Biochemist: The target is a DUF6682 family protein from Rhodoferax.

Target sequence: MARTVADVLSSADGTLNDTDRIRYPEPERIGFVVDALHYIRNVRPDLFVGRLTTPIGTLTSSSALPLDEQYFRPVVDYVIARCETKDAEHVTNARAELMAEMAQGFLQ

Starting binder: SAIEEFQESLKKILLRIVRNPNVNEKDVKRAIKRARRIIDRLLKRNLSRATRRELRRIYRAFKRMVRNYFRRVQRRRRRRRRRRRHQ

Modelled complex:
């Protein structure tokens, strides 16, 4: 059974200590999921060969994550990192680059 | 189906590109040429107009994706060279 966006958001709730999603609202978190999918597509386009003509688009919590189970945790970790980095704007690019390098190593 | 056959072939081509740490512009051009030969073979079949249109859409999307991937690899190589010089 494929994971959903809801599964990603739920997996991040505890780590962020924000289960009611007041500090990091759900629409913002879904935006981070979309960003993660674009990033993964850029470094691992082979994972998206069945969806080459389908844009990642706008997601909802019910949307299926178009990735195998092994890629679930990297997406969750990306969302967590983006949420935590939001309060430190001056380091956002450096942290995103670090997460990208870690994800690439994991995806290999 | 012809679409699924094409997608499976493209997956194999993309895996060779992604797994090559020394990928260069010639590799990208060869990948696109190989994908072109495959779609040309598929288009010789008796296929519906909708299927032909979708195959062509997939081929164009494949070209964009491979080229975009290569540009990011080049960008990453430049950043790594810069970091080494400053360490």
């Amino acid at each position: 059974m494929a994971r959903t966006v809801a599964d990603v958001l739920s997996s991040a709730d505890g780590t962020l200590n924000d289960t009611d999603r007041i500090r990091y609202p759900e629409p913002e978190r879904i935006g981070f999921v979309v960003d993660a999918l674009h990033y993964i597509r850029n470094v691992r386009p082979d994972l998206f060969v069945g969806r080459l003509t389908t844009p990642i688009g706008t997601l909802t919590s019910s949307s299926a994550l178009p990735l195998d189970e092994q890629y679930f945790r990297p997406v969750v970790d990306y969302v967590i990192a983006r949420c935590e980095t939001k309060d430190a704007e001056h380091v956002t690019n450096a942290r995103a680059e670090l997460m990208a390098e870690m994800a690439q190593g994991f995806l290999q | 189906s012809a679409i699924e056959e094409f997608q499976e072939s493209l997956k194999k081509i993309l895996l060779r590109i992604v797994r090559n740490p020394n990928v260069n512009e010639k590799d990208v051009k060869r990948a696109i040429k190989r994908a072109r030969r495959i779609i040309d073979r598929l288009l010789k079949r008796n296929l519906s107009r909708a299927t032909r249109r979708e195959l062509r859409r997939i081929y164009r999307a494949f070209k964009r994706m491979v080229r975009n991937y290569f540009r990011r690899v080049q960008r990453r190589r430049r950043r790594r060279r810069r970091r080494r010089r400053h360490q």

Structural biologist: All structures and binding changes here are computed predictions, with no measurement to confirm them.

Biochemist: What does the first step, L10W/A61Q, do?

Structural biologist: Predicted affinity is far lower, so the starting design remains the incumbent, our best so far. Binder Leu10, in helix 1, grazes target Val49 and Leu52, and binder Ala61, in helix 3, rests against that same leucine. The variant cannot be placed reliably. Both replacements are larger and may crowd this hydrophobic patch.

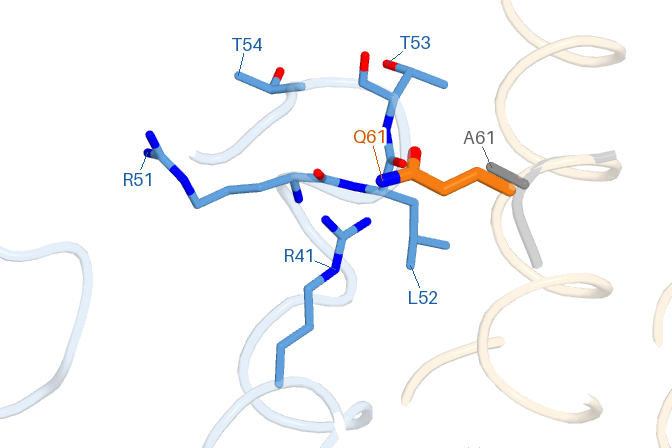
A61Q overlaid on the incumbent's pose near target Leu52 and Thr53, with the old side chain gray, the new one orange and target residues blue. Throughout, dashed lines are the polar contacts of just the one model drawn; only those that persist from model to model count as bonds in the text.

Biochemist: And M65E/R72E?

Structural biologist: It underperforms badly in silico and is dropped. In helix 3, binder Met65 lies against target Arg41, Pro45 and Leu52, while binder Arg72 meets target Asn42. No dependable complex emerges with the glutamates. Burying a carboxylate beside proline and leucine is probably costly, though neither mutation is tested alone.

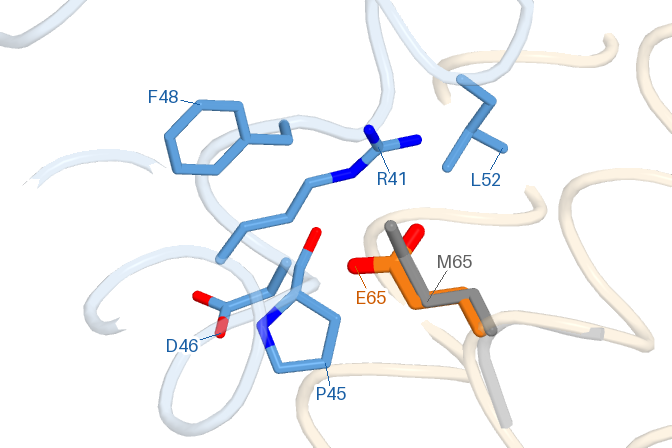
M65E overlaid on the incumbent's pose near target Arg41, Pro45 and Leu52.

Biochemist: What about L10W/V18H?

Structural biologist: It is predicted to bind much worse, so the incumbent stays. Binder Leu10 lightly touches target Val49 and Leu52, and binder Val18, further along helix 1, sits against target Pro45. The variant's placement is uncertain. Polar histidine may suit the proline ring poorly, but the bulky tryptophan is again a suspect.

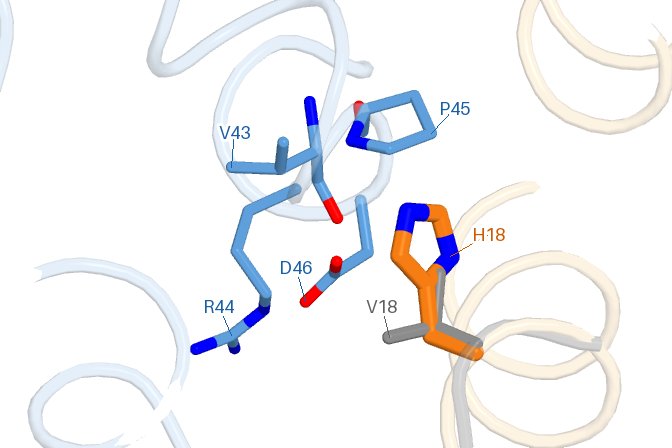
V18H overlaid on the incumbent's pose near target Arg44 and Pro45.

Biochemist: How does Q7A/R83N fare?

Structural biologist: Its predicted affinity is far lower, and it is discarded. Binder Gln7, in helix 1, only brushes target Val49 and Gly50, and binder Arg83, near the end of helix 3, has no consistent partner. Such sparse contacts don't explain why the variant lacks a reliable binding mode.

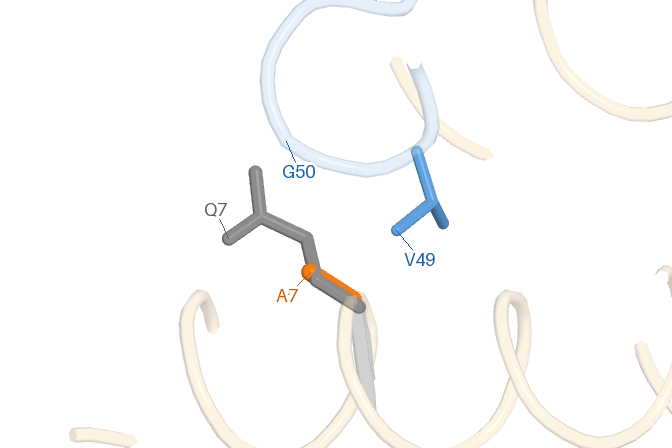
Q7A overlaid on the incumbent's pose near target Val49 and Gly50.

Biochemist: What happens with R57F/R76K?

Structural biologist: It underperforms the incumbent by a wide margin in silico and is set aside. Along helix 3, binder Arg57 leans on target Thr53, while binder Arg76 just reaches target Glu101 and Gln104. The new contacts cannot be assigned. A rigid phenyl ring may fit beside the threonine less well than a flexible, charged chain.

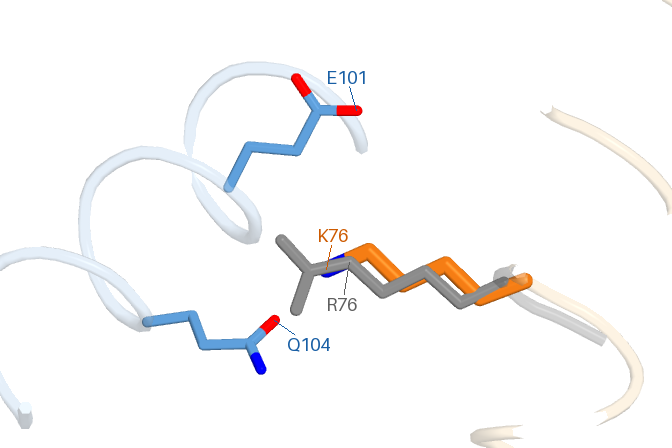
R76K overlaid on the incumbent's pose near target Glu101 and Gln104.

Biochemist: And K11T/Y69A?

Structural biologist: This pair is predicted to bind far worse and is not kept. Binder Lys11, in helix 1, lies along target Val49, and binder Tyr69, in helix 3, covers target Val43 and Pro45. The variant has no trustworthy pose. Both mutations shorten side chains, plausibly removing nonpolar surface that holds the helices against the target.

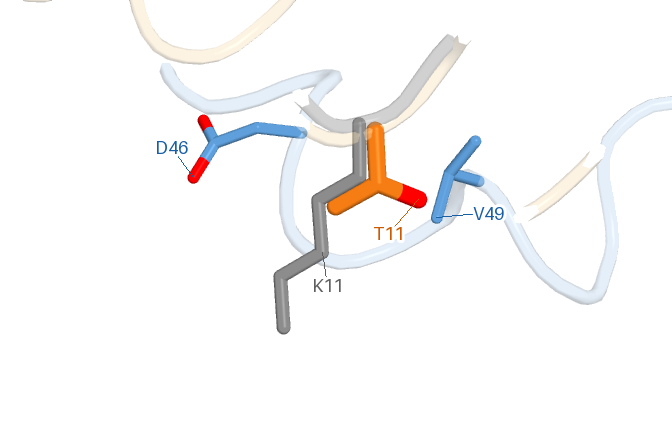
K11T overlaid on the incumbent's pose near target Asp46 and Val49.

Biochemist: What does Q7V/Y69I give?

Structural biologist: Much lower predicted affinity, leaving the incumbent in place. Binder Gln7 skims target Val49 and Gly50, and binder Tyr69 spans target Val43 and Pro45. Isoleucine is hydrophobic but may be a poor substitute for a broad, flat ring. With two mutations and no clear bound arrangement, that remains an inference.

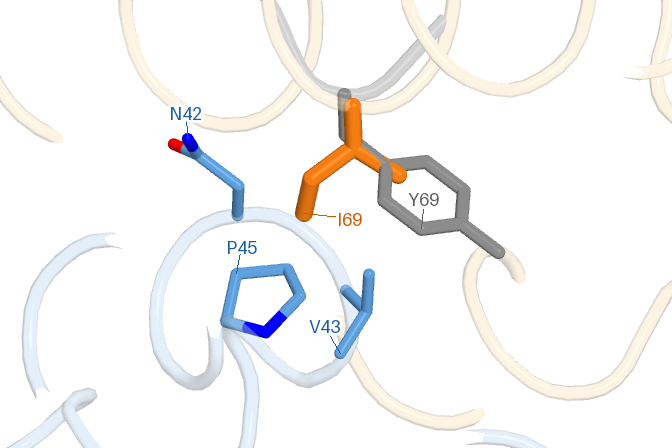
Y69I overlaid on the incumbent's pose near target Val43 and Pro45.

Biochemist: How about K11R/V18A?

Structural biologist: In silico it underperforms severely, so it is dropped. Binder Lys11 contacts target Val49, and binder Val18 contacts target Pro45, but their replacements cannot be located confidently. Alanine may be too short to reach the proline, or arginine's wider tip may fit poorly despite preserving the charge.

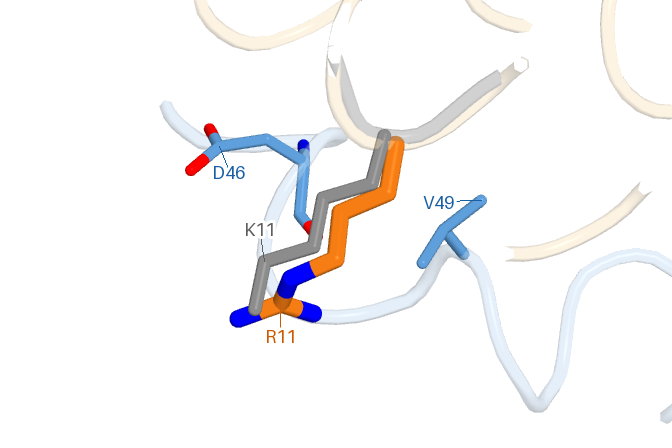
K11R overlaid on the incumbent's pose near target Asp46 and Val49.

Biochemist: And the step with L14K/R72L?

Structural biologist: It is predicted to bind much worse, and the starting design stays. Binder Leu14, in helix 1, nestles against target Pro45 and Asp46, while binder Arg72 touches target Asn42. No convincing complex results. Lysine might seem a partner for the aspartate, but the cost of burying its charge could outweigh any attraction.

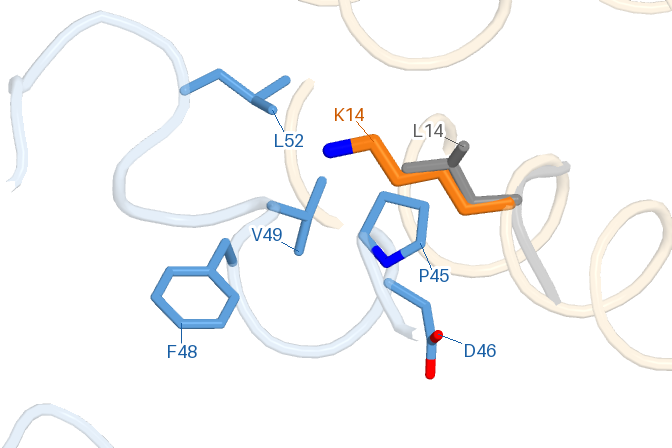
L14K overlaid on the incumbent's pose near target Pro45, Asp46 and Val49.

Biochemist: What comes of R57K/M65T?

Structural biologist: Predicted affinity is higher, making this the new incumbent. Binder Lys57 keeps the arginine's contact with target Thr53. Binder Thr65 retains target Pro45 and Leu52 but gives up Arg41, and binder Leu15 loses its contact with target Asp46. A compact threonine may let helix 3 settle more comfortably, although the contacts don't explain the gain or show which mutation supplies it.

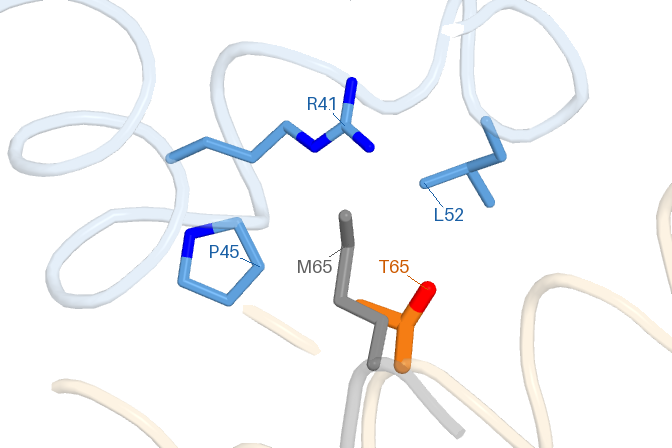
M65T with target Arg41, Pro45 and Leu52.

Biochemist: On that background, what does Q7N/L10I do?

Structural biologist: It outperforms the incumbent in silico, and both mutations carry forward. Binder Gln7 and Leu10 only graze target Val49, whereas Asn7 and Ile10 sit firmly against it. Meanwhile, binder Thr65 loses target Leu52. The shorter amide and differently branched hydrocarbon seem to enclose the valine more snugly with little change in chemistry.

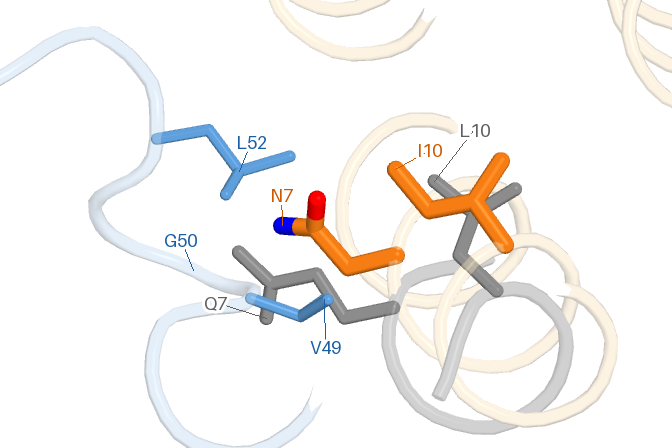
Q7N/L10I with target Val49, Gly50 and Leu52.

Biochemist: And L14Y/L15V?

Structural biologist: Predicted affinity is far lower, so neither is kept. In the incumbent, binder Leu14 meets target Pro45 and Asp46, and binder Leu15 is back against that aspartate. The new Tyr14 hydrogen-bonds to target Asp46 and touches Val49 but leaves Pro45, while binder Val15 makes no lasting contact.

The whole binder shifts. Its Asn7 moves from target Val49 to Gly50, its Lys11 loses target Val49, and its Val18 loses target Pro45. Target Thr53 gains a hydrogen bond from binder Glu54 and contact with binder Ile58. The new interactions apparently cannot repay the lost nonpolar packing.

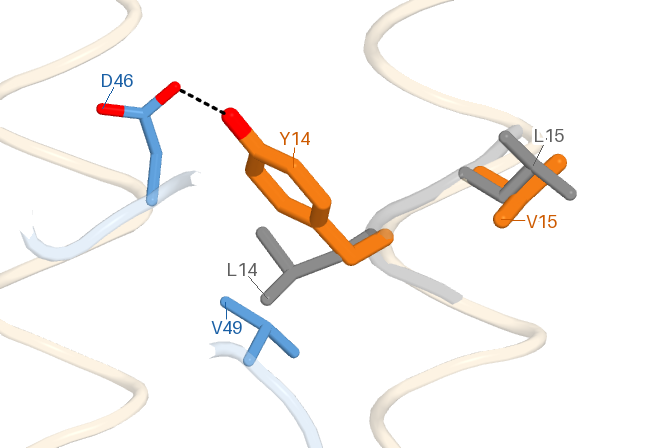
L14Y/L15V with target Asp46 and Val49, the old binder overlaid on the new pose.

Biochemist: What about R37K/N68Q?

Structural biologist: It is predicted to bind about equally well, and the incumbent stays. Binder positions 37, in helix 2, and 68, in helix 3, have no stable target partner before or after. Both mutations conserve side-chain chemistry, which probably leaves the interface undisturbed.

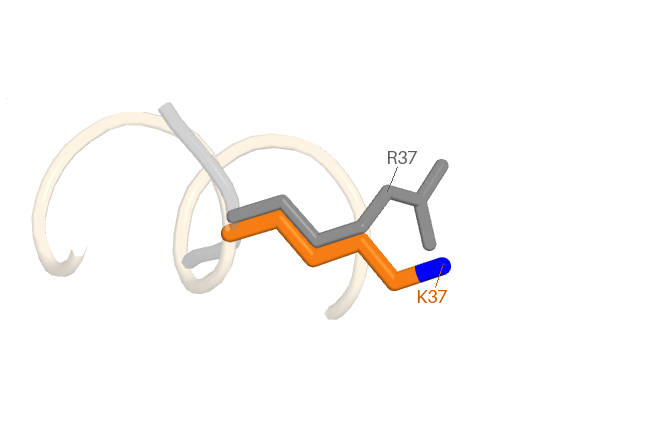
R37K, with no target residue near enough to draw.

Biochemist: And A50R/N68Q?

Structural biologist: Predicted affinity is essentially unchanged, so the pair is not adopted. Neither alanine nor arginine at binder position 50, in helix 3, engages the target, and position 68 again stays uninvolved. The added charge seems to find no partner.

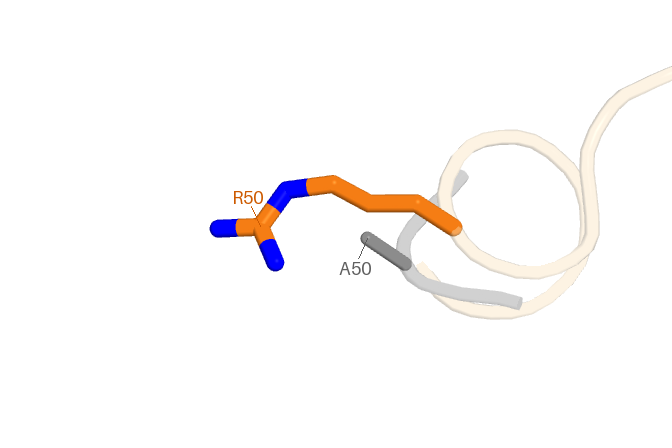
A50R, with no target residue close enough to show.

Biochemist: How does T65V/R72P compare?

Structural biologist: It is predicted to bind worse and is dropped. Binder Val65 touches target Pro45 just as threonine does. Binder Arg72, however, both contacts and hydrogen-bonds to target Asn42 in the incumbent, and Pro72 does neither. Proline also lacks the backbone NH that a helix needs, so distortion of helix 3 is plausible, though the valine could contribute.

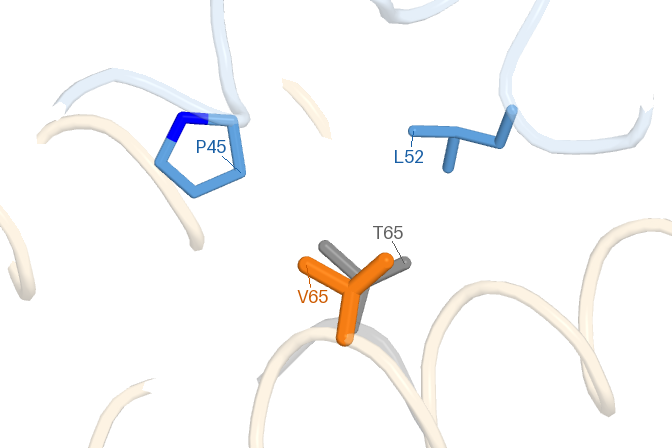
T65V with target Pro45 and Leu52.

Biochemist: What happens with L14N/R72S?

Structural biologist: It underperforms heavily in silico, and the incumbent holds. The mutations replace binder Leu14, against target Pro45 and Asp46, and binder Arg72, bonded to target Asn42, leaving no credible pose. Lysine, tyrosine and asparagine at position 14 all accompany large losses, suggesting a preference for an aliphatic side chain, though each comes with another mutation.

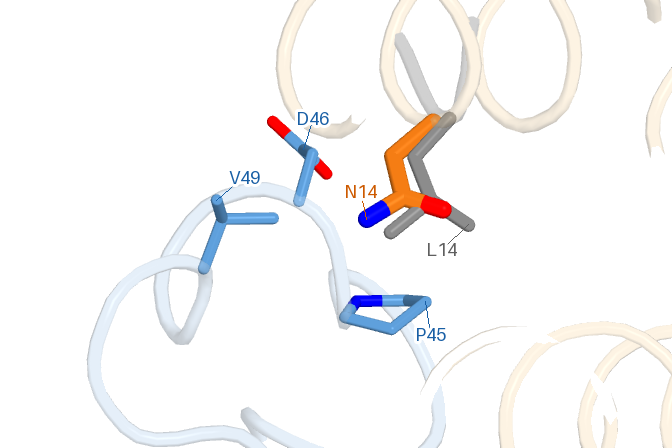
L14N overlaid on the incumbent's pose near target Pro45, Asp46 and Val49.

Biochemist: And V23F/R72G?

Structural biologist: This variant is predicted to bind better and becomes the incumbent. Binder position 23, in a loop, has no persistent target contact as valine or phenylalanine. Binder Gly72 loses the arginine's hydrogen bond and scarcely reaches target Asn42. That asparagine instead gains a backbone hydrogen bond with binder Asn68 and a hydrogen bond with binder Arg76, while binder Val18 picks up target Arg44. Removing the long side chain may make room for these partners, but an indirect effect of the phenylalanine cannot be excluded.

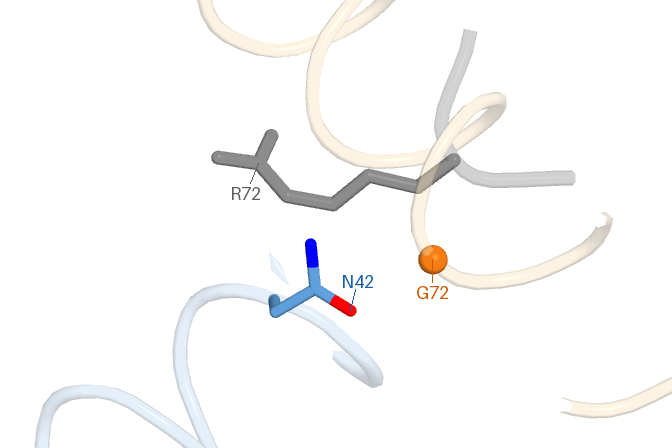
R72G with target Asn42.

Biochemist: What does L15M/N68D do?

Structural biologist: It roughly matches the incumbent in silico and is not carried forward. Binder Met15 rests on target Asp46 as leucine does, and binder Asp68 preserves the backbone hydrogen bond with target Asn42. Similar hydrophobic bulk at one position and a main-chain interaction at the other could explain the tolerance.

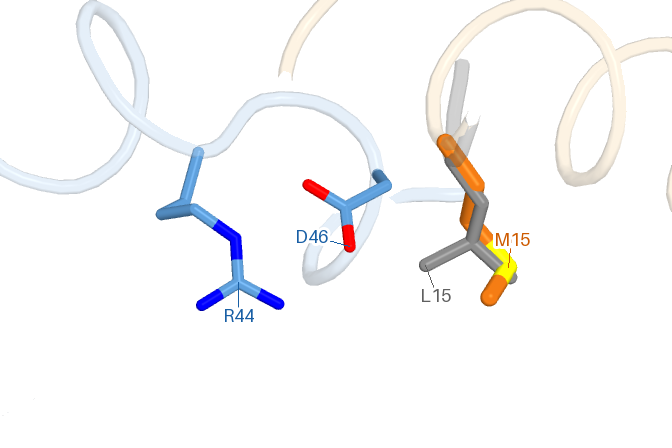
L15M with target Arg44 and Asp46.

Biochemist: Which design is best overall?

Structural biologist: The one carrying Q7N/L10I/V23F/R57K/M65T/R72G, which is predicted to bind far better than the start and has a confidently modelled interface.

Final binder: SAIEEFNESIKKILLRIVRNPNFNEKDVKRAIKRARRIIDRLLKRNLSRATRRELRKIYRAFKRTVRNYFRGVQRRRRRRRRRRRHQ

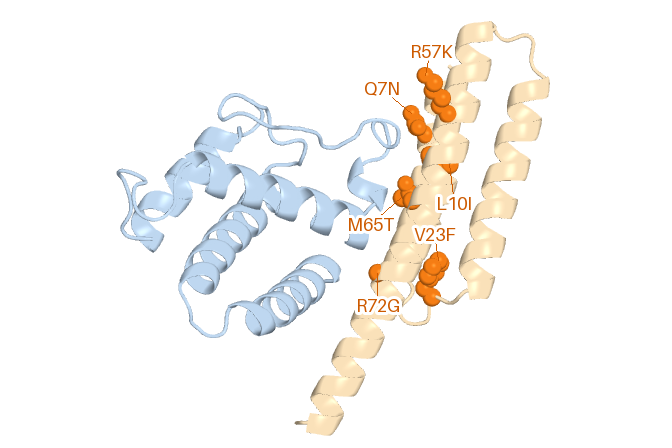
The final complex, with the target pale blue, the binder pale orange and side chains that differ from the start as orange spheres.

Biochemist: So what does this target want from a binder?

Structural biologist: The predictions favor two helices fitting closely around target Pro45 and Val49. On binder helix 1, a small amide at 7, a branched hydrocarbon at 10 and lysine's long chain at 11 surround the valine. The binder's aliphatic Leu14, Leu15 and Val18 cover target Arg44 through Asp46, with methionine tolerated at 15.

On binder helix 3, they favor flexible Lys57 at target Thr53, small Ala61 at target Leu52 and Thr53, compact Thr65 at target Pro45, and aromatic Tyr69 over target Val43 and Pro45. Target Asn42 takes hydrogen bonds from binder positions 68 and 76, with glycine between them at 72.

Because the mutations come in pairs, individual preferences are tentative. Still, the predictions favor avoiding extra bulk at binder positions 10 and 61, polar or aromatic residues at 14, a negative charge at 65, proline at 72, and loss of Val18 or the ring at 69. They also favor keeping the nonpolar fit around target Pro45 and Val49 over trading it for new hydrogen bonds.